# Shaping a minibinder for a bacterial YceI-like protein

The starting design is an 89-residue minibinder that lays two helices against the loops of a bacterial lipid/polyisoprenoid-binding YceI-like domain-containing protein.

Target: MKIRIAAFSLLTLVSSASAGELKGNCELRILGTSTLHDFAGTVRCQPFPLSLVGGSDGRMVIPEVEISVLVEEMDTRNKTRDKQMREMFQNEKFQRIQAVLSNLDPDKIRQEMRKDPNGKGTLEFILKIRDVERRIQAVIGNLREISGRVSFDAEFPVSLKEYNLTPPTVFFGIVRVGDKVTVNAAFQLEDVPPK

Starting design: MTTKERLQLAYRANDELQERWDKTEAVFVAQMDALLAAGKGKKTLKARKELIARYLKAYKPYLKENDAIIALIEMLEKQLAEEERRRNQ

A model of the two together, with the target as the first chain:
């Protein structure tokens, strides 16, 4: 019985020896349409960690990444509109919008992008806005990996109605926001140096 | 003038633009509210349509200025970030 405890400790050490740490950030551009013109908002992601964990086959995987933005930091370059957006998101109750990615396989993603004529890949994640969660598929591209730094872009659509959001109207409904918005995210990941 | 100083000027210009537009829009909103209070049907329909036309005519130059200042801000933010990256090599 005591021999089994030592064996478990050895297996745990072997598994964790393959771990790597990254720190990520991103900037989002939210692109919308209206009856008169297209518009944009921006927000930066809260810094987020990523862990690369080695499997028994030597492949590195990312078990889970949580990425969030603060609703209060959304910027439409107009303070009145920013306030209206915070009201739509019920910011007093729901301060952040969250994305959770699970079981990412960087080697599989790189291979998918190499096979694609336009250098694109796909990612799936769960996007939570207020109390609604939906599965989203993002297209990723422009992958660059240089000296422990990784950058790439992601693009995905969001339907406001699927999240039970009612966008603010302008001038008695004359200017109406389209239901589908496009999110463009620019990611930067860096190795976390050991101390 | 440095990139950072130009950016601060652009932020200030944007704040002034948005404040001017918000005040202008509030006047149109108050005028529409008065028309709706007088009647929601046929009685004020022509006046409400004319007010909408004037609002849209005022909105177009605001959109043009808004697009220009946002493009400038984004260009300067990108330039500043690149300058800081070069400094930190």

Both helices surround the target's hydrophobic loop at Phe171, Phe172 and Ile174, and the second also covers target Leu36 and His37. Polar binder side chains meet target Arg29 and the stretch from Arg77 to Arg81.

All structures and outcomes here come from computer prediction, with nothing measured in a laboratory. Each variant carries substitutions in the binder and is compared with the parent, the best design so far.

## Variant 1

What does changing tyrosine 59 to glutamate do in the second helix?

Result: Predicted binding is sharply reduced. Tyr59 lies against target Leu36 and His37, and the variant has no reliable placement. A small charged group is probably a poor replacement for that broad ring.

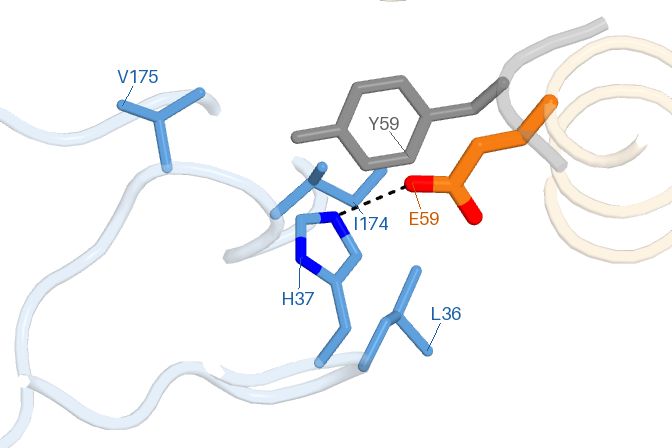
Tyrosine 59 to glutamate near target Leu36, His37, Ile174 and Val175, with the old side chain gray, the new orange and target residues blue. In every panel, a dashed line is a polar contact in that particular model; some don't hold up in repeat predictions, and the text doesn't count them.

## Variant 2

How do leucine 51 to alanine and glutamate 74 to arginine fare together?

Result: The calculation strongly disfavors them, and the binder's position becomes uncertain. In the parent's second helix, Leu51 touches target Phe171 and Glu74 forms a salt bridge with target Arg29. Lost hydrophobic surface or reversed charge could contribute; this variant cannot separate them.

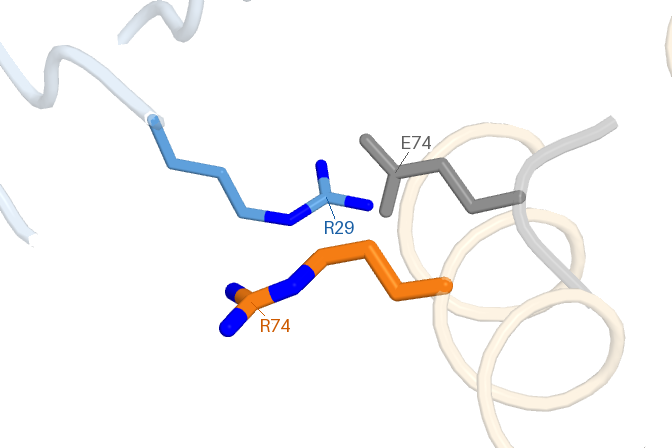
Glutamate 74 to arginine beside target Arg29.

## Variant 3

What happens on changing tyrosine 55 to tryptophan?

Result: Predicted binding is improved, and this becomes the parent. From the second helix, tyrosine packs only against target Phe171, whereas tryptophan also reaches Val170, Ile174 and Val175. Its larger double ring appears to cover the hydrophobic loop more fully.

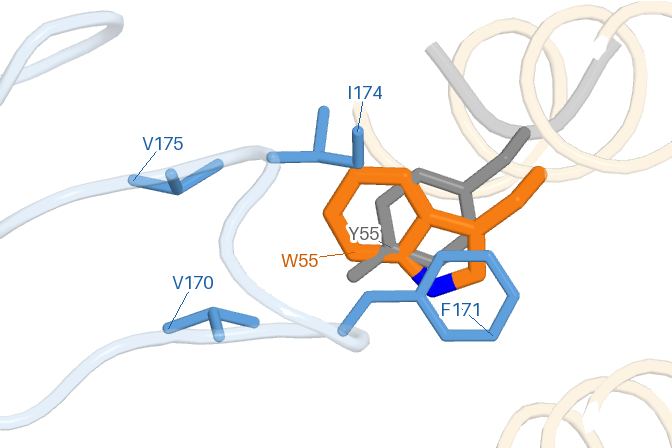
Tyrosine 55 to tryptophan among target Val170, Phe171, Ile174 and Val175.

## Variant 4

What about tryptophan 55 to glutamate with leucine 63 to asparagine?

Result: This variant ranks far lower, with no dependable docking. Polar groups replace both the ring on the target's hydrophobic loop and the leucine against target His37. Burying them probably costs favorable contact with water, though neither substitution is tested alone.

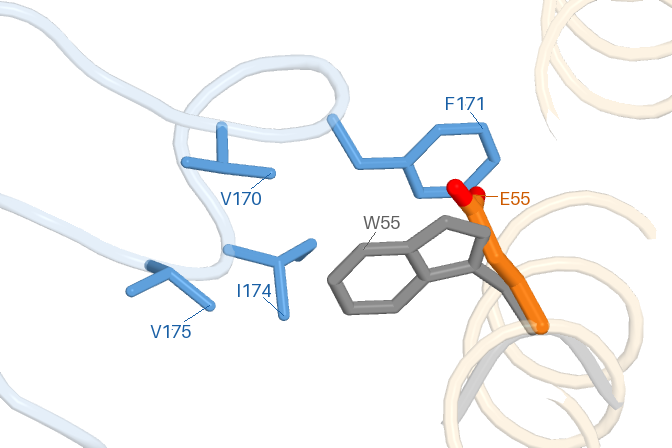
Tryptophan 55 to glutamate, overlaid on the parent's pose, near target Val170, Phe171, Ile174 and Val175.

## Variant 5

Do asparagine 66 to glutamine and isoleucine 73 to asparagine make a difference?

Result: Predicted binding is essentially unchanged, so the parent stays. Both second-helix positions only graze the target around Arg77 to Arg81, before and after. Binder Asp15 gains a salt bridge with target Lys79, but other contacts disappear, perhaps offsetting it.

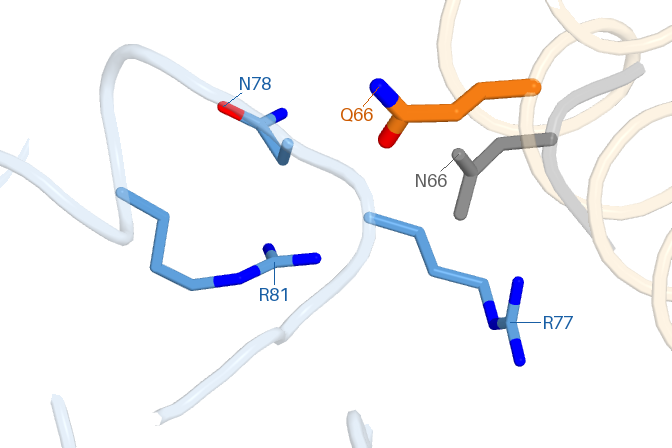
Asparagine 66 to glutamine near target Arg77, Asn78 and Arg81.

## Variant 6

And if isoleucine 52 to threonine accompanies asparagine 66 to glutamine?

Result: Predicted affinity is higher, and both substitutions are carried forward. The smaller Thr52 keeps the contact with target Ile174. Gln66 now hydrogen-bonds to target Asn78 and the Arg77 backbone, while binder Asp15 and Gln18 engage target Lys79. Glutamine's extra reach may help, but it brings no gain in variant 5, so neither substitution earns sole credit.

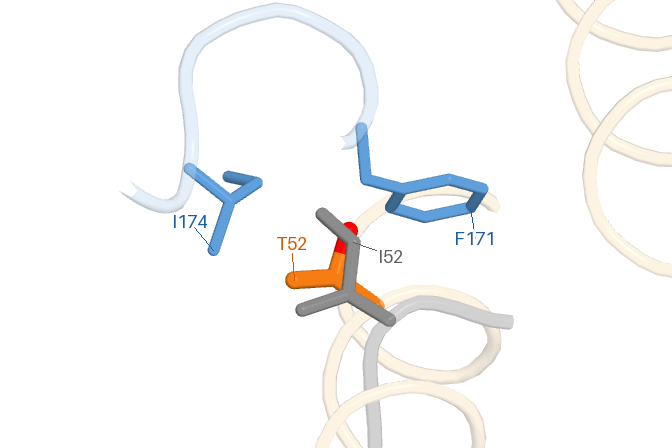
Isoleucine 52 to threonine beside target Phe171 and Ile174.

## Variant 7

How does the second helix take aspartate 67 to serine with isoleucine 70 to phenylalanine?

Result: The variant ranks about level and is not kept. Serine gives up a faint contact with target His37, and phenylalanine rests on target Arg77 as isoleucine does. The extra bulk seems tolerated without adding much.

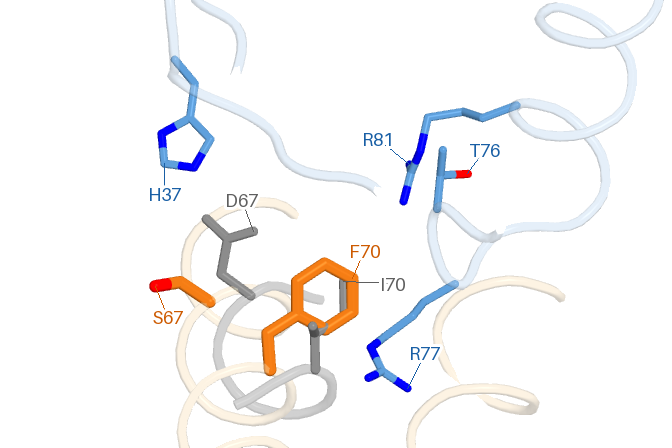
Isoleucine 70 to phenylalanine and aspartate 67 to serine near target His37, Thr76, Arg77 and Arg81.

## Variant 8

What follows from leucine 56 to alanine?

Result: A weaker binder is expected. Leu56, in the second helix, packs against target Ile174, which alanine does not reach. Binder Lys60 and Leu63 also lose contact with target Leu36, suggesting that the leucine supports the surrounding packing.

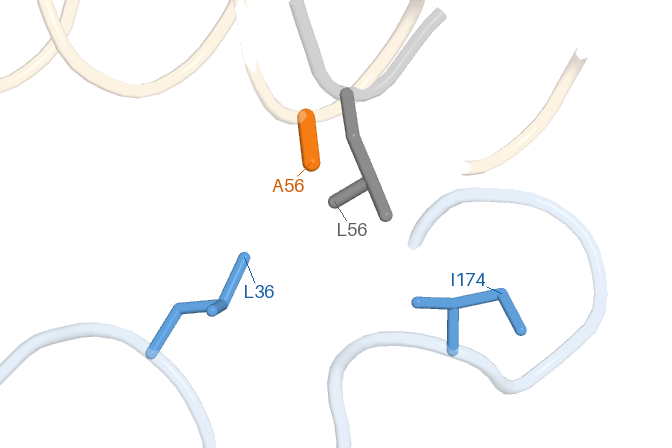
Leucine 56 to alanine near target Leu36 and Ile174.

## Variant 9

Where do glutamine 18 to histidine and lysine 60 to glutamine lead?

Result: Predicted affinity is much lower, and no trustworthy arrangement emerges. The parent's Gln18, in the first helix, touches target Asn78 and hydrogen-bonds to the Lys79 backbone; its Lys60 leans on target Leu36. A stiffer ring or a shorter chain might fit poorly, but the cause is unresolved.

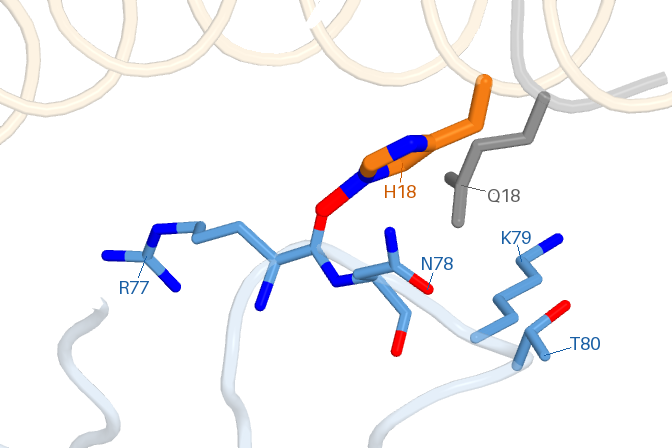
Glutamine 18 to histidine near target Arg77, Asn78, Lys79 and Thr80.

## Variant 10

What is the effect of tryptophan 55 to leucine?

Result: The variant ranks far lower. Leucine keeps target Phe171 but loses Val170, Ile174 and Val175, and other binder contacts rearrange. Hydrophobicity alone seems insufficient here: the loop appears to prefer a wide aromatic face.

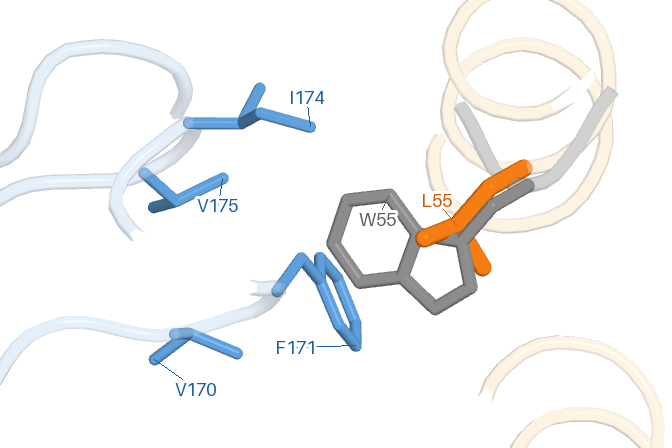
Tryptophan 55 to leucine among target Val170, Phe171, Ile174 and Val175.

## Variant 11

How does leucine 56 to asparagine fare with isoleucine 70 to arginine?

Result: The pair is heavily disfavored by the calculation, leaving the binding mode uncertain. Asparagine puts a polar group where leucine meets target Ile174, and arginine puts positive charge where isoleucine meets target Arg77. Either could hurt, and variant 8 already points to Leu56 as important.

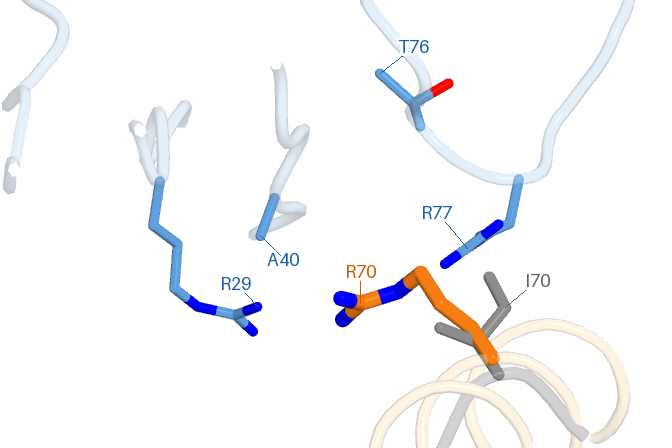
Isoleucine 70 to arginine, overlaid on the parent's pose, near target Arg29, Ala40, Thr76 and Arg77.

## Variant 12

What does tyrosine 11 to glutamate do in the first helix?

Result: Predicted binding stays about the same, as does the parent. Tyrosine only brushes target Arg77, whereas glutamate forms a salt bridge with it. Binder Gln18 meanwhile loses its contacts with target Asn78 and Lys79, which may cancel any benefit.

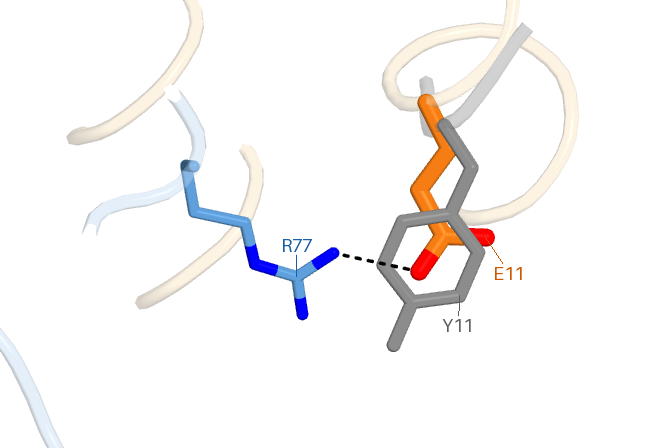
Tyrosine 11 to glutamate beside target Arg77.

## Variant 13

What comes of aspartate 33 to glutamate with glutamate 74 to arginine?

Result: The ranking hardly moves, and neither is kept. The longer Glu33, in the first helix, settles against target Phe172. Arg74 sits near the like-charged target Arg29, but touches target Ala40 and hydrogen-bonds to its backbone. The original salt bridge thus looks replaceable, casting suspicion on Ala51 in variant 2, although parent and partner substitution differ.

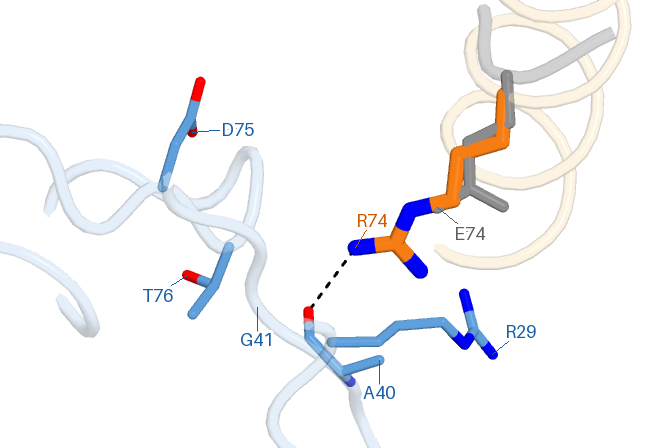
Glutamate 74 to arginine near target Arg29, Ala40, Gly41, Asp75 and Thr76.

## Variant 14

Does changing the binder's leucine 36 to alanine matter?

Result: Predicted affinity is roughly unchanged, and the parent stands. This first-helix position loses its contact with target Phe172. Binder Val29 and Met32 also cover that ring, perhaps making the leucine redundant.

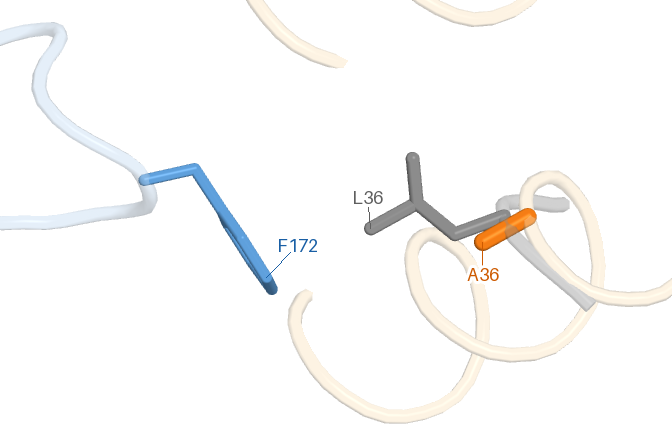
Binder leucine 36 to alanine beside target Phe172.

## Variant 15

What about aspartate 15 to tryptophan with threonine 52 to tyrosine?

Result: A much weaker binder is expected, with no convincing placement. Tryptophan removes the charge that pairs with target Lys79, and tyrosine brings a large ring to where threonine touches target Ile174. Lost attraction or crowding could explain it.

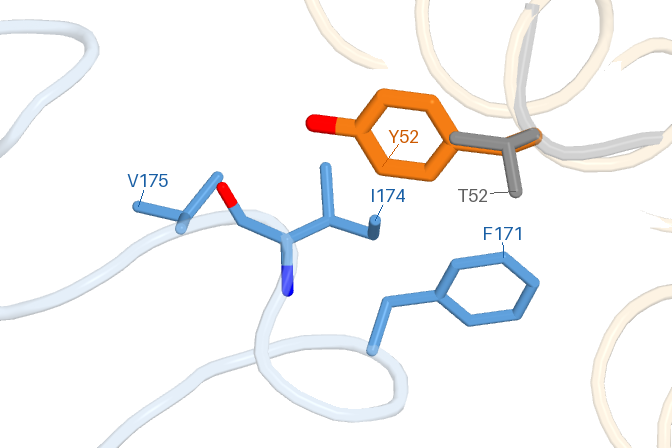
Threonine 52 to tyrosine, overlaid on the parent's pose, near target Phe171, Ile174 and Val175.

## Variant 16

How does the second helix respond to proline 61 to glutamine with leucine 63 to tyrosine?

Result: The calculation favors the pair, and both are kept. Position 61 makes no lasting target contact either way, but removing proline may steady the helix. Tyr63 packs against target His37 without leucine's contact to target Leu36. Binder Tyr59 gains packing on target His37 and Val175, plus a hydrogen bond to His37. Either substitution could drive the improvement.

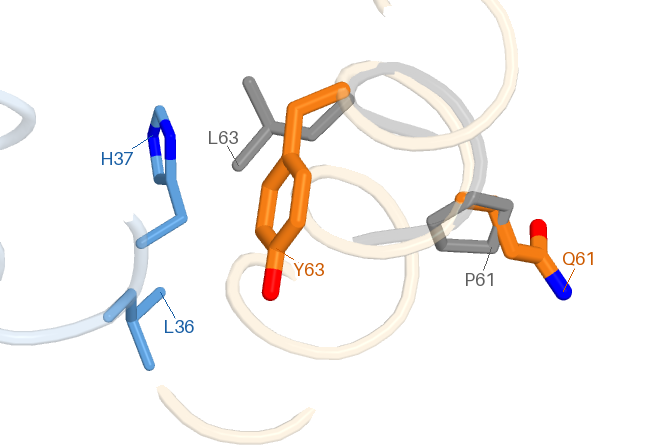
Leucine 63 to tyrosine and proline 61 to glutamine near target Leu36 and His37.

## What this target wants

The best design is variant 16, which carries Thr52, Trp55, Gln61, Tyr63 and Gln66. It ranks far above the start, with a confidently predicted interface.

Final design: MTTKERLQLAYRANDELQERWDKTEAVFVAQMDALLAAGKGKKTLKARKELTARWLKAYKQYYKEQDAIIALIEMLEKQLAEEERRRNQ

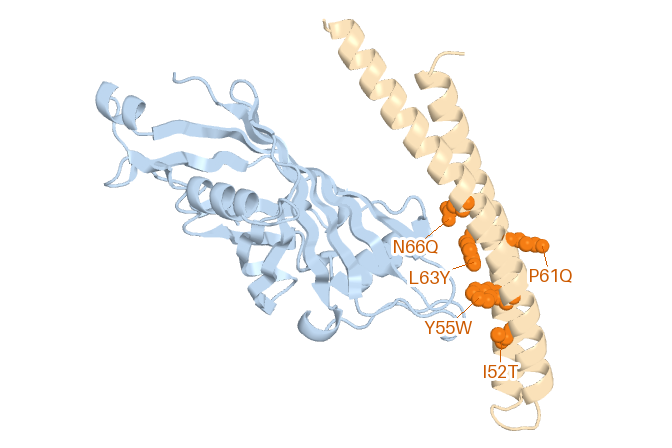
The final complex, with the target pale blue, the binder pale orange and side chains that differ from the start as orange spheres.

Above all, the predictions favor broad hydrophobic cover of the target's Val170 to Val175 loop and its Leu36 and His37. Single substitutions support tryptophan at binder position 55, leucine at 56 and tyrosine at 59. Binder Phe28, Val29 and Met32 complete the packing around target Phe171 and Phe172, though they are never varied.

Paired substitutions give weaker support to a compact threonine at 52, an aromatic ring at 63, glutamine replacing proline at 61, and a hydrogen-bonding glutamine at 66. Along target Arg77 to Lys79, the model retains polar partners in binder Asn14, Asp15, Gln18 and Glu77, with a nonpolar side chain at 70.

Binder positions 11, 33, 36, 67, 73 and 74 appear more forgiving, and an added salt bridge need not improve predicted binding. The calculations argue most clearly against shrinking the side chains at 55 and 56, or placing negative charge in the hydrophobic center, as at 59.